The target is an ASCH domain-containing protein from Bacillota; the stretch used here may be one domain of it. All structures and outcomes below are computed predictions, and nothing has been measured.

Target sequence: MKALNFYSTVYQANLLAAEKRCTIRLGDKRDKYREGDLVWVTYGNRFEPRQKLFTAVIDRVVVKQLGELTAEELQAEDANLKHPEELARFLERIYNRPVTADETVSAIFFSRVLE

The starting design is a 72-residue minibinder.

Starting binder sequence: MKVLKSTFQRLNPSGNSATVVERVTVEENGKIYVIINVFKYDKKKGELYSTGKTYRFLKSDEENIKDDDDEQ

Predicted starting complex, target first:
């Protein structure tokens, strides 16, 4: 079973509260995450053991350029996002490299499975 | 094999179908396993069918999850 891992403690709270229902990743992730797949949603720093928060089902994967993201897609990732440029700056901090509106991104929508 | 827990959950994303997940926790030969089956529910026909997606793993595997390159 594959994982969706998150670094930020802000995401842990939002994920547990069901406020975060989408993650937007750089690249085309359609081969890794497919509708109906189960994943472990996890929290942890790189090179450390990962804590499972919950199991989830992938609802859909939308692949497009970052600049083409809609307000609905952005707000599913983070309710405070309004424009793709804000997401680009956020992703630059996570990936430690430049991120432009022409970048291919995957919006991965998921639902929590009861355990 | 002894069933310890069984859950059956319907997830209702928009559209004409829903995802249905069956999660079963079993004990076999002194070990605890999780079995998950994924189905689609056709809302129009009222029918449930298998997606062929089935997962079986040791419950302890959920405590020692390995690295994945897709991180945020």
């Amino acid at each position: 079973m594959k994982a969706l891992n998150f670094y930020s403690t802000v995401y842990q709270a939002n994920l547990l509260a069901a406020e975060k229902r989408c993650t937007i990743r750089l690249g085309d992730k359609r081969d890794k995450y497919r509708e109906g797949d189960l994943v472990w949603v996890t929290y942890g720093n790189r090179f450390e053991p990962r804590q499972k928060l919950f199991t989830a089902v992938i609802d859909r994967v939308v692949v497009k350029q970052l600049g083409e993201l809609t307000a609905e897609e952005l707000q599913a990732e983070d309710a405070n996002l309004k424009h793709p440029e804000e997401l680009a700056r956020f992703l630059e901090r996570i990936y430690n490299r430049p991120v432009t509106a022409d970048e291919t991104v995957s919006a991965i929508f998921f639902s929590r499975v009861l355990e | 094999m002894k069933v310890l827990k069984s859950t059956f959950q319907r997830l209702n994303p928009s559209g004409n179908s829903a995802t249905v997940v069956e999660r079963v926790t079993v004990e076999e030969n002194g070990k605890i396993y999780v079995i998950i089956n994924v189905f689609k529910y056709d809302k129009k026909k009222g029918e449930l069918y298998s997606t062929g997606k089935t997962y079986r793993f040791l419950k302890s595997d959920e405590e020692n999850i390995k690295d994945d390159d897709d991180e945020q």

In the predicted complex, the binder's strands lie over target residues M1, L38, W40, V57 and V113, with polar contacts along R112 to E115. Binder K53 pairs with the target's D37, and E62 on the short helix pairs with K52. The acidic C-terminal tail, D67 to Q72, runs past target residues K29, K32 and R50 and ends beside N5 and Y7.

Problem: Would you expect F57Y to help this binder engage the target? F57 is on strand 5 of the binder, its ring against the target's M1 and W40.

Solution: Yes, it is predicted to help, and the mutation is carried forward as the new incumbent. Y57 keeps the ring and lies against the same M1 and W40. The added hydroxyl may suit this partly polar edge, but the listed contacts are unchanged and do not explain the gain.

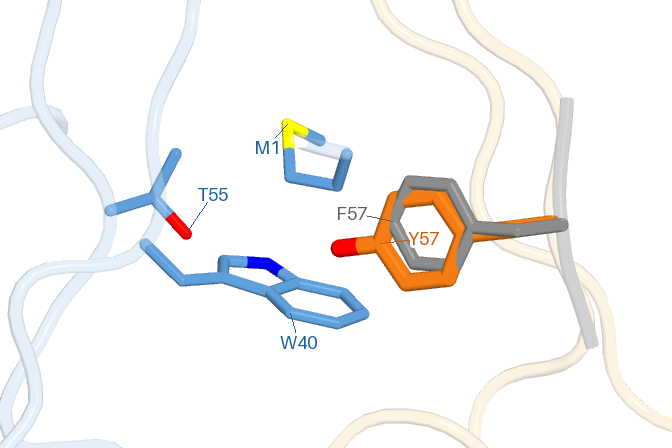
F57Y in close-up, with the old side chain gray, the new one orange and target residues M1, W40 and T55 blue. In every panel, a dashed line is a polar contact in that particular model; only those that persist from model to model count as bonds in the text.

Problem: Does the E71I mutant lose predicted affinity for the target? E71, in the binder's C-terminal tail, hydrogen-bonds to the target's Y7, touches Y7 and R46, and forms a salt bridge with R50. Its backbone also hydrogen-bonds to Y95.

Solution: No, affinity is predicted to be preserved, and the incumbent stays. I71 keeps only a contact with Y7. Elsewhere, binder D67 gains a salt bridge with target K32, which perhaps offsets some of the lost polar contacts.

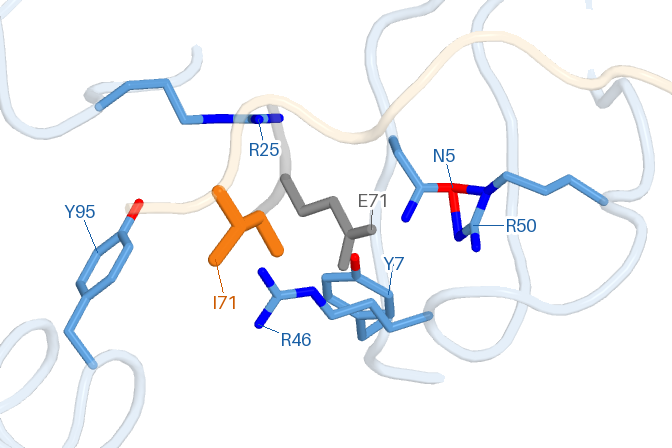
E71I in close-up, with target residues N5, Y7, R25, R46, R50 and Y95.

Problem: After R23Y, how well would this binder be expected to bind? R23, on strand 2, forms a salt bridge with the target's E115 but also sits near K52, another positive charge.

Solution: Probably better than before, by prediction, and this mutant becomes the incumbent. Y23 still touches E115 and now hydrogen-bonds to it, while Y57 gains a hydrogen bond to W40. Removing the repulsion from K52 may outweigh the lost salt bridge.

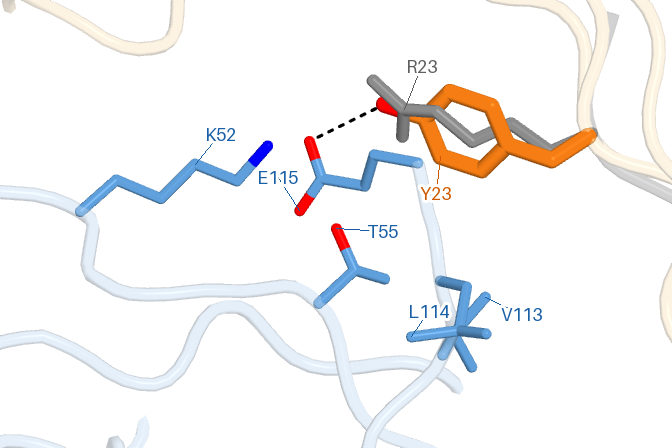
R23Y in close-up, with target residues K52, T55, V113, L114 and E115.

Problem: State whether D70Y is predicted to be favourable or unfavourable for binding. D70, in the tail, forms salt bridges with the target's K29 and K32, lies against Y33, and hydrogen-bonds to R25 through its backbone.

Solution: Neither; it looks neutral in the prediction, and the incumbent stays. Y70 gives up those contacts and rests against R50 instead. An aromatic ring can lie well against an arginine, which may make up for the lost charge pairs.

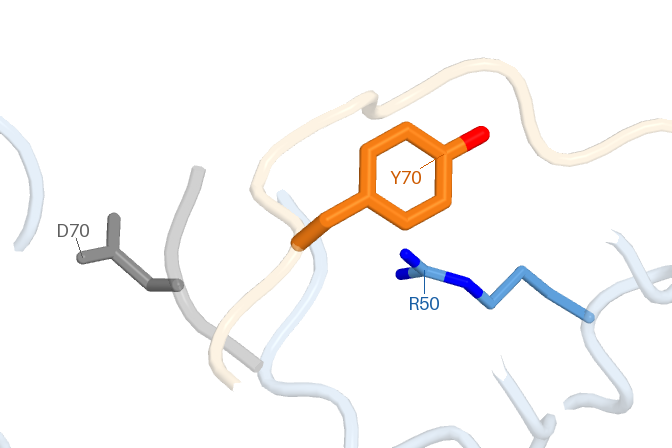
D70Y in close-up, with the old binder laid onto the new pose and target residue R50 drawn.

Problem: Would one anticipate the L11V mutant to bind the target less well than the incumbent? L11, on strand 1, makes a nonpolar contact with the target's V57.

Solution: No, comparable binding is anticipated, and the incumbent stays. V11 touches V57, S111 and V113. Both side chains are nonpolar and similar in size, so this patch plausibly accepts either.

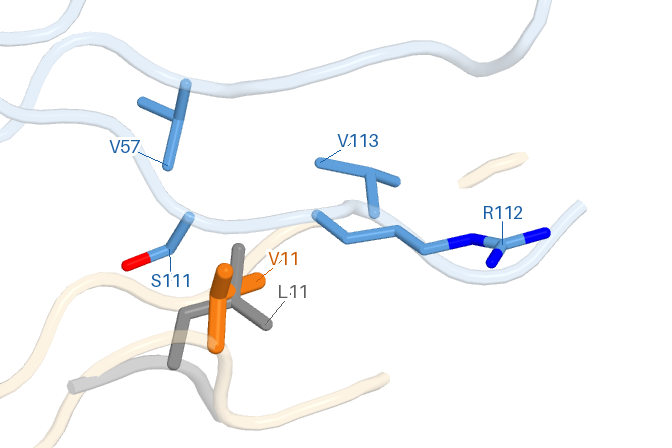
L11V in close-up, with target residues V57, S111, R112 and V113.

Problem: Hey, Q9I: good idea or bad idea for predicted binding? Q9, on strand 1, lies against the target's V113 and L114, and its side chain hydrogen-bonds to the backbone of L114.

Solution: Bad idea; binding is predicted to drop, and the incumbent stays. I9 still covers V113 and L114 and adds E115, but it cannot make the hydrogen bond. The hydrogen bonds from K5 and Y23 to E115 also disappear. The likely reason is that extra greasy contact does not repay the lost polar ones.

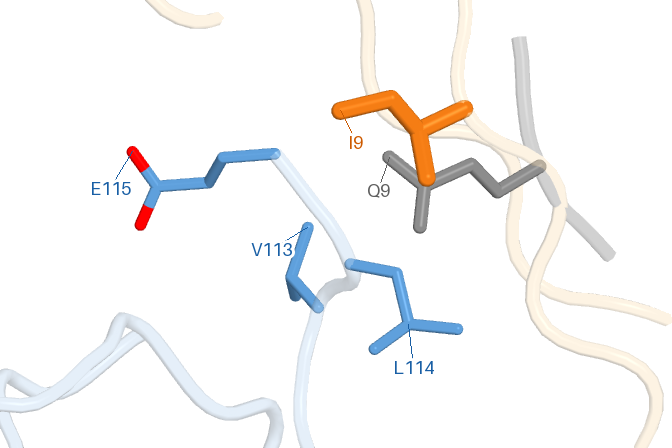
Q9I in close-up, with target residues V113, L114 and E115.

Problem: Would you expect Q72N to help this binder engage the target? Q72 is the binder's last residue. Its backbone pairs with the backbone of the target's N5 and Y7, and its side chain reaches T23, I24 and R25, with I94 close by.

Solution: No, engagement is predicted to be unaffected, and the incumbent stays. N72 is shorter and keeps only Y7, touching it and hydrogen-bonding to it. The chain end may be loosely held, so its contacts may count for little.

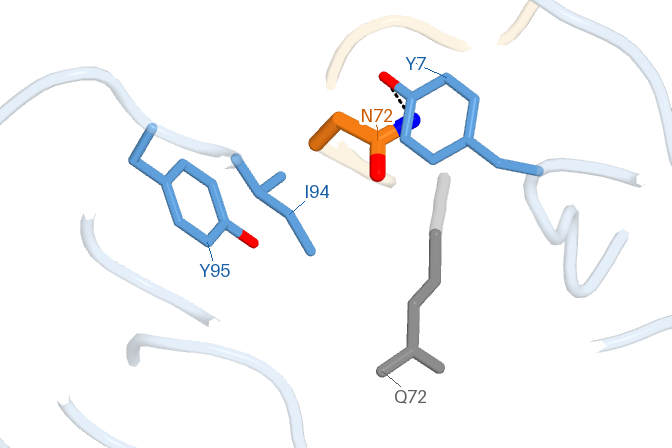
Q72N in close-up, with the old binder laid onto the new pose and target residues Y7, I94 and Y95 drawn.

Problem: Does the E62G mutant lose predicted affinity for the target? E62, on the binder's helix, lies against the target's W40 and K52 and forms a salt bridge with K52, though the negative E115 is also near.

Solution: Yes, a large loss is predicted, and the incumbent stays. G62 has no side chain, so the salt bridge vanishes and only a trace of contact with W40 and K52 remains. The hydrogen bond from Y57 to W40 goes too. Losing both charge and bulk probably explains the drop, and glycine may also loosen the helix.

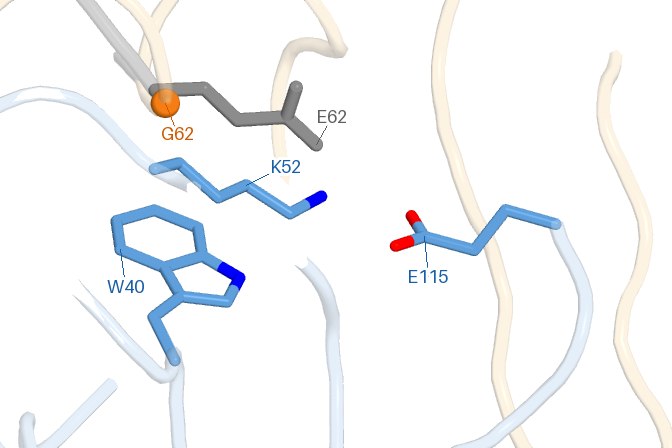
E62G in close-up, with target residues W40, K52 and E115.

Problem: After D67S, how well would this binder be expected to bind? D67, in the tail, touches the target's A3 in the incumbent's pose; in the starting design it forms a salt bridge with R50.

Solution: Probably about as well as before, by prediction, and the incumbent stays. S67 only grazes R50, and the salt bridge from D70 to K32 is lost. The neighbouring acidic residues may cover for the missing charge.

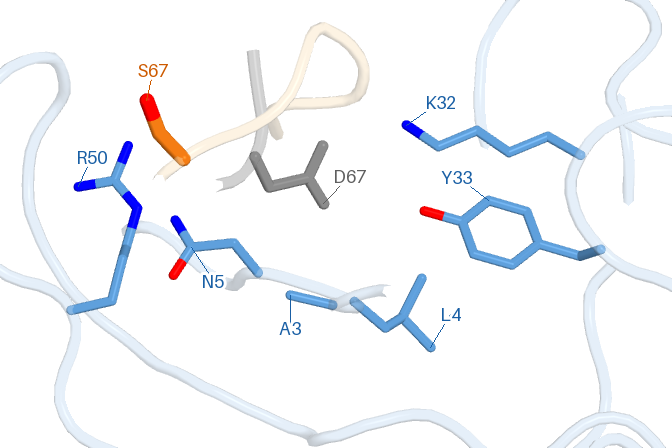
D67S in close-up, with target residues A3, L4, N5, K32, Y33 and R50.

Problem: State whether Q72D is predicted to be favourable or unfavourable for binding. The incumbent still has Q72 at the chain end, beside the target's N5, Y7, T23, I24, R25 and I94.

Solution: Neither; it looks neutral in the prediction, and the incumbent stays. D72 holds no lasting contact with the target, and the salt bridge from D70 to K32 is lost as well. That so much contact can go at so little cost again suggests that the chain end contributes little.

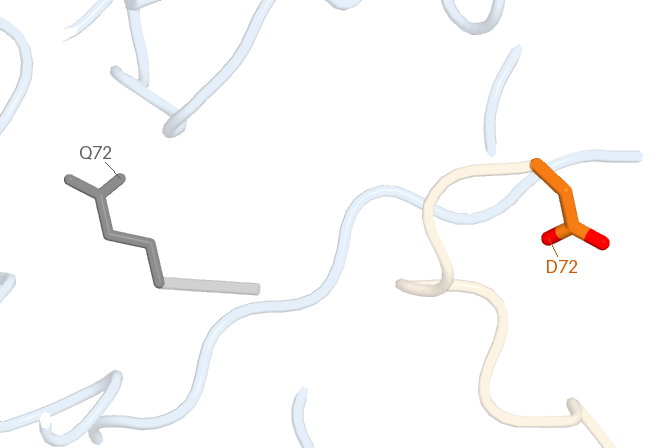
Q72D in close-up, with the old binder laid onto the new pose and no target residue near enough to be drawn.

Problem: Would one anticipate the Q72L mutant to bind the target less well than the incumbent? The same glutamine is replaced, this time by a greasy side chain of similar length.

Solution: No, comparable binding is anticipated, and the incumbent stays. L72 rests against the target's I94, and its backbone hydrogen-bonds to R25. Polar, charged and nonpolar side chains all look acceptable here, which fits a position of minor weight.

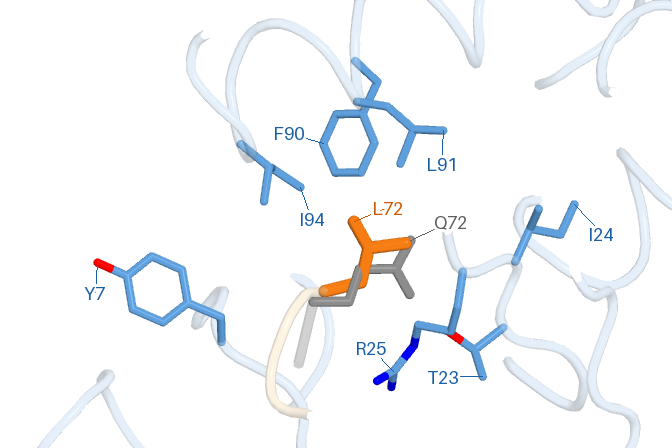
Q72L in close-up, with target residues Y7, T23, I24, R25, F90, L91 and I94.

Problem: Hey, K66Q: good idea or bad idea for predicted binding? K66 opens the tail, just after I65, and has no lasting contact with the target.

Solution: Neither, really. Binding is predicted to hold steady, and the incumbent stays. Q66 makes no lasting contact either, so dropping the positive charge has little to act on.

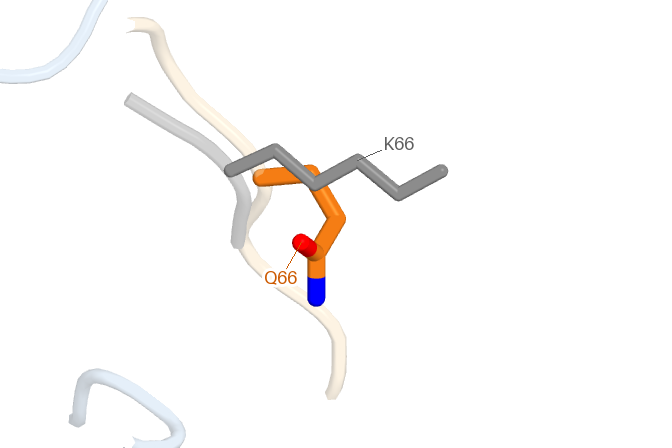
K66Q in close-up, with no target residue near enough to be drawn.

Problem: Would you expect I36F to help this binder engage the target? I36, on strand 3, makes a nonpolar contact with the target's L38.

Solution: Yes, it is predicted to help, and the mutation is carried forward in a new incumbent. F36 reaches M1, L38, T55 and E115, and binder V21 now touches L38 too. Some contacts from K5, L11 and Y23 are lost. The larger ring probably fills more of this mostly nonpolar surface.

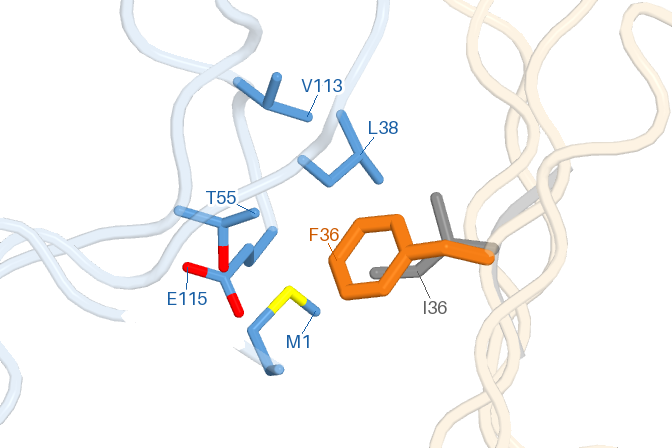
I36F in close-up, with target residues M1, L38, T55, V113 and E115.

Problem: Does the E71I mutant, now built on the incumbent carrying F36, lose predicted affinity for the target? E71 hydrogen-bonds to the target's Y7, forms a salt bridge with R50, and hydrogen-bonds to Y95 through its backbone.

Solution: No, affinity is again predicted to be preserved, and the incumbent stays. I71 touches only R46. The polar contacts of E71 seem dispensable in both backgrounds, perhaps because the rest of the acidic tail keeps its pull on the basic surface.

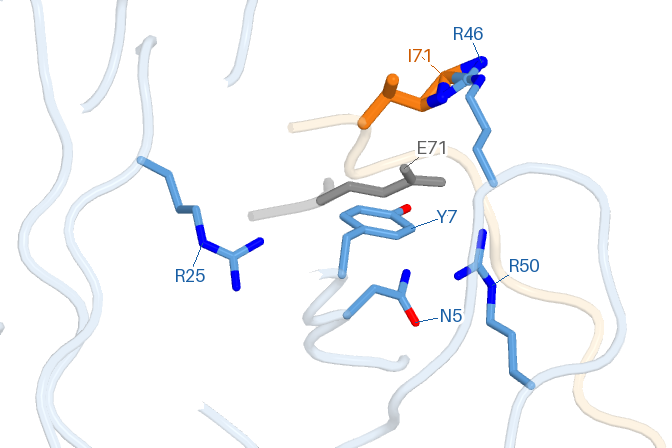
E71I in close-up in the F36 background, with target residues N5, Y7, R25, R46 and R50.

Problem: After V21A, how well would this binder be expected to bind? V21, on strand 2, fits against the target's L38 and V113.

Solution: Probably much less well than before, by prediction, and the incumbent stays. A21 is too small to keep a lasting contact with the target, and F36 loses M1, T55 and E115. The missing bulk probably leaves a gap that also disturbs the neighbouring ring.

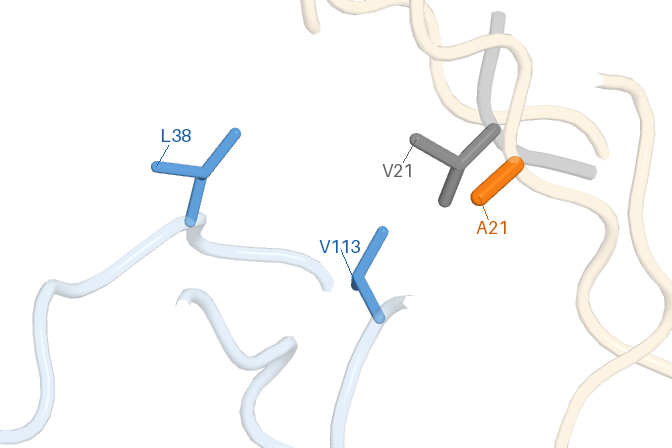
V21A in close-up, with target residues L38 and V113.

Problem: State whether D61M is predicted to be favourable or unfavourable for binding. D61, on the helix beside E62, has only a marginal contact with the target's W40.

Solution: Neither; it looks neutral in the prediction, and the incumbent stays. M61 is just as marginal against W40. A side chain at the rim, charged or greasy, probably has little to gain or lose.

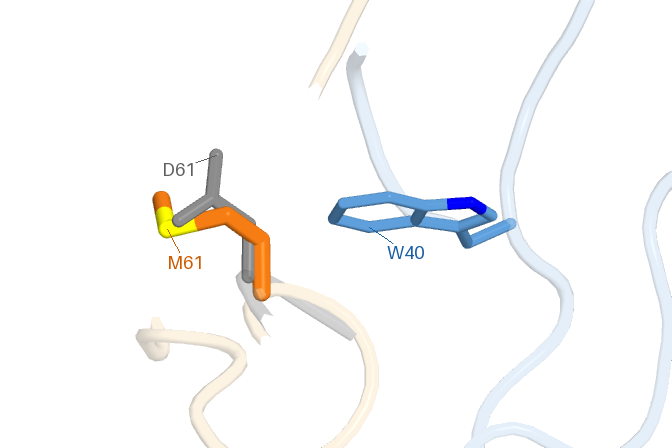
D61M in close-up, with target residue W40.

Problem: Would one anticipate the K5L mutant to bind the target less well than the incumbent? K5, on strand 1, hydrogen-bonds through its side chain to the backbone of the target's E115.

Solution: No, comparable binding is anticipated, and the incumbent stays. L5 makes no lasting contact with the target. The lost hydrogen bond seems to be worth little by itself, perhaps because other residues still hold this edge.

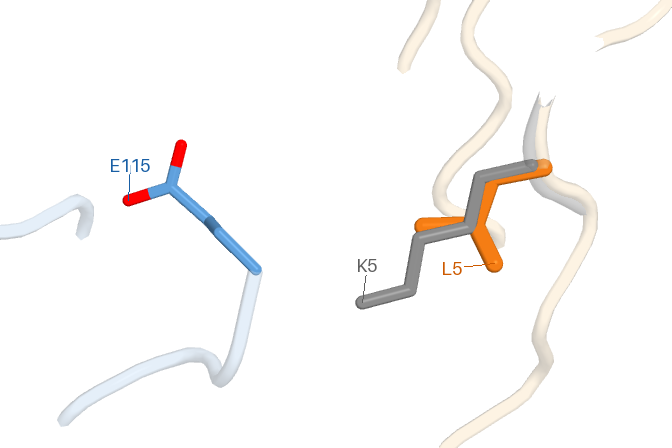
K5L in close-up, with target residue E115.

The best design overall is the incumbent carrying F57Y/R23Y/I36F, predicted to bind far better than the starting design.

Final binder sequence: MKVLKSTFQRLNPSGNSATVVEYVTVEENGKIYVIFNVFKYDKKKGELYSTGKTYRYLKSDEENIKDDDDEQ

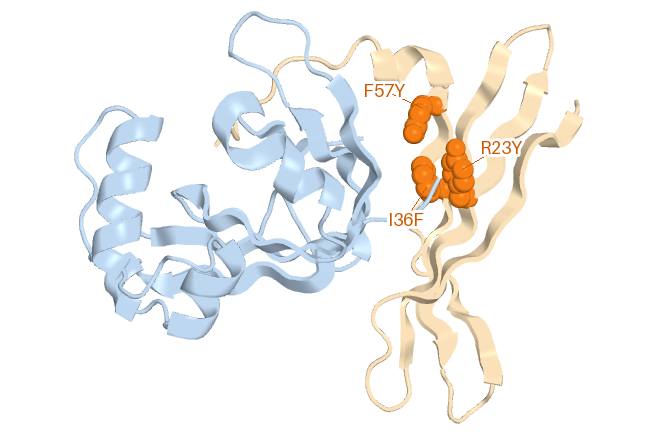
The whole final complex, with the target pale blue, the binder pale orange and the side chains that differ from the start shown as orange spheres.

What does this target want from a binder? The predictions favor a nonpolar, well-filled centre facing the target's M1, L38, W40 and V113. Position 36 does better with a broad aromatic ring than with isoleucine, and position 21 needs more bulk than alanine. Tyrosine is favored at 57, beside W40, and at 23, beside E115, where a positive charge would also sit close to K52.

Around that centre, some polar chemistry matters. Position 62 wants a side chain that can meet K52 and W40, as glutamate does; glycine is the change to avoid. Position 9 favors glutamine, which can hydrogen-bond to the backbone near L114, over isoleucine.

Other positions look forgiving. Valine serves as well as leucine at 11, and single changes at 5, 61, 66, 67, 70, 71 and 72 are predicted to cost little. That does not show that the acidic tail can be removed: its residues are changed only one at a time, and together they may still matter to the target's K29, K32 and R50. A contact seen in a model is therefore not proof of its importance.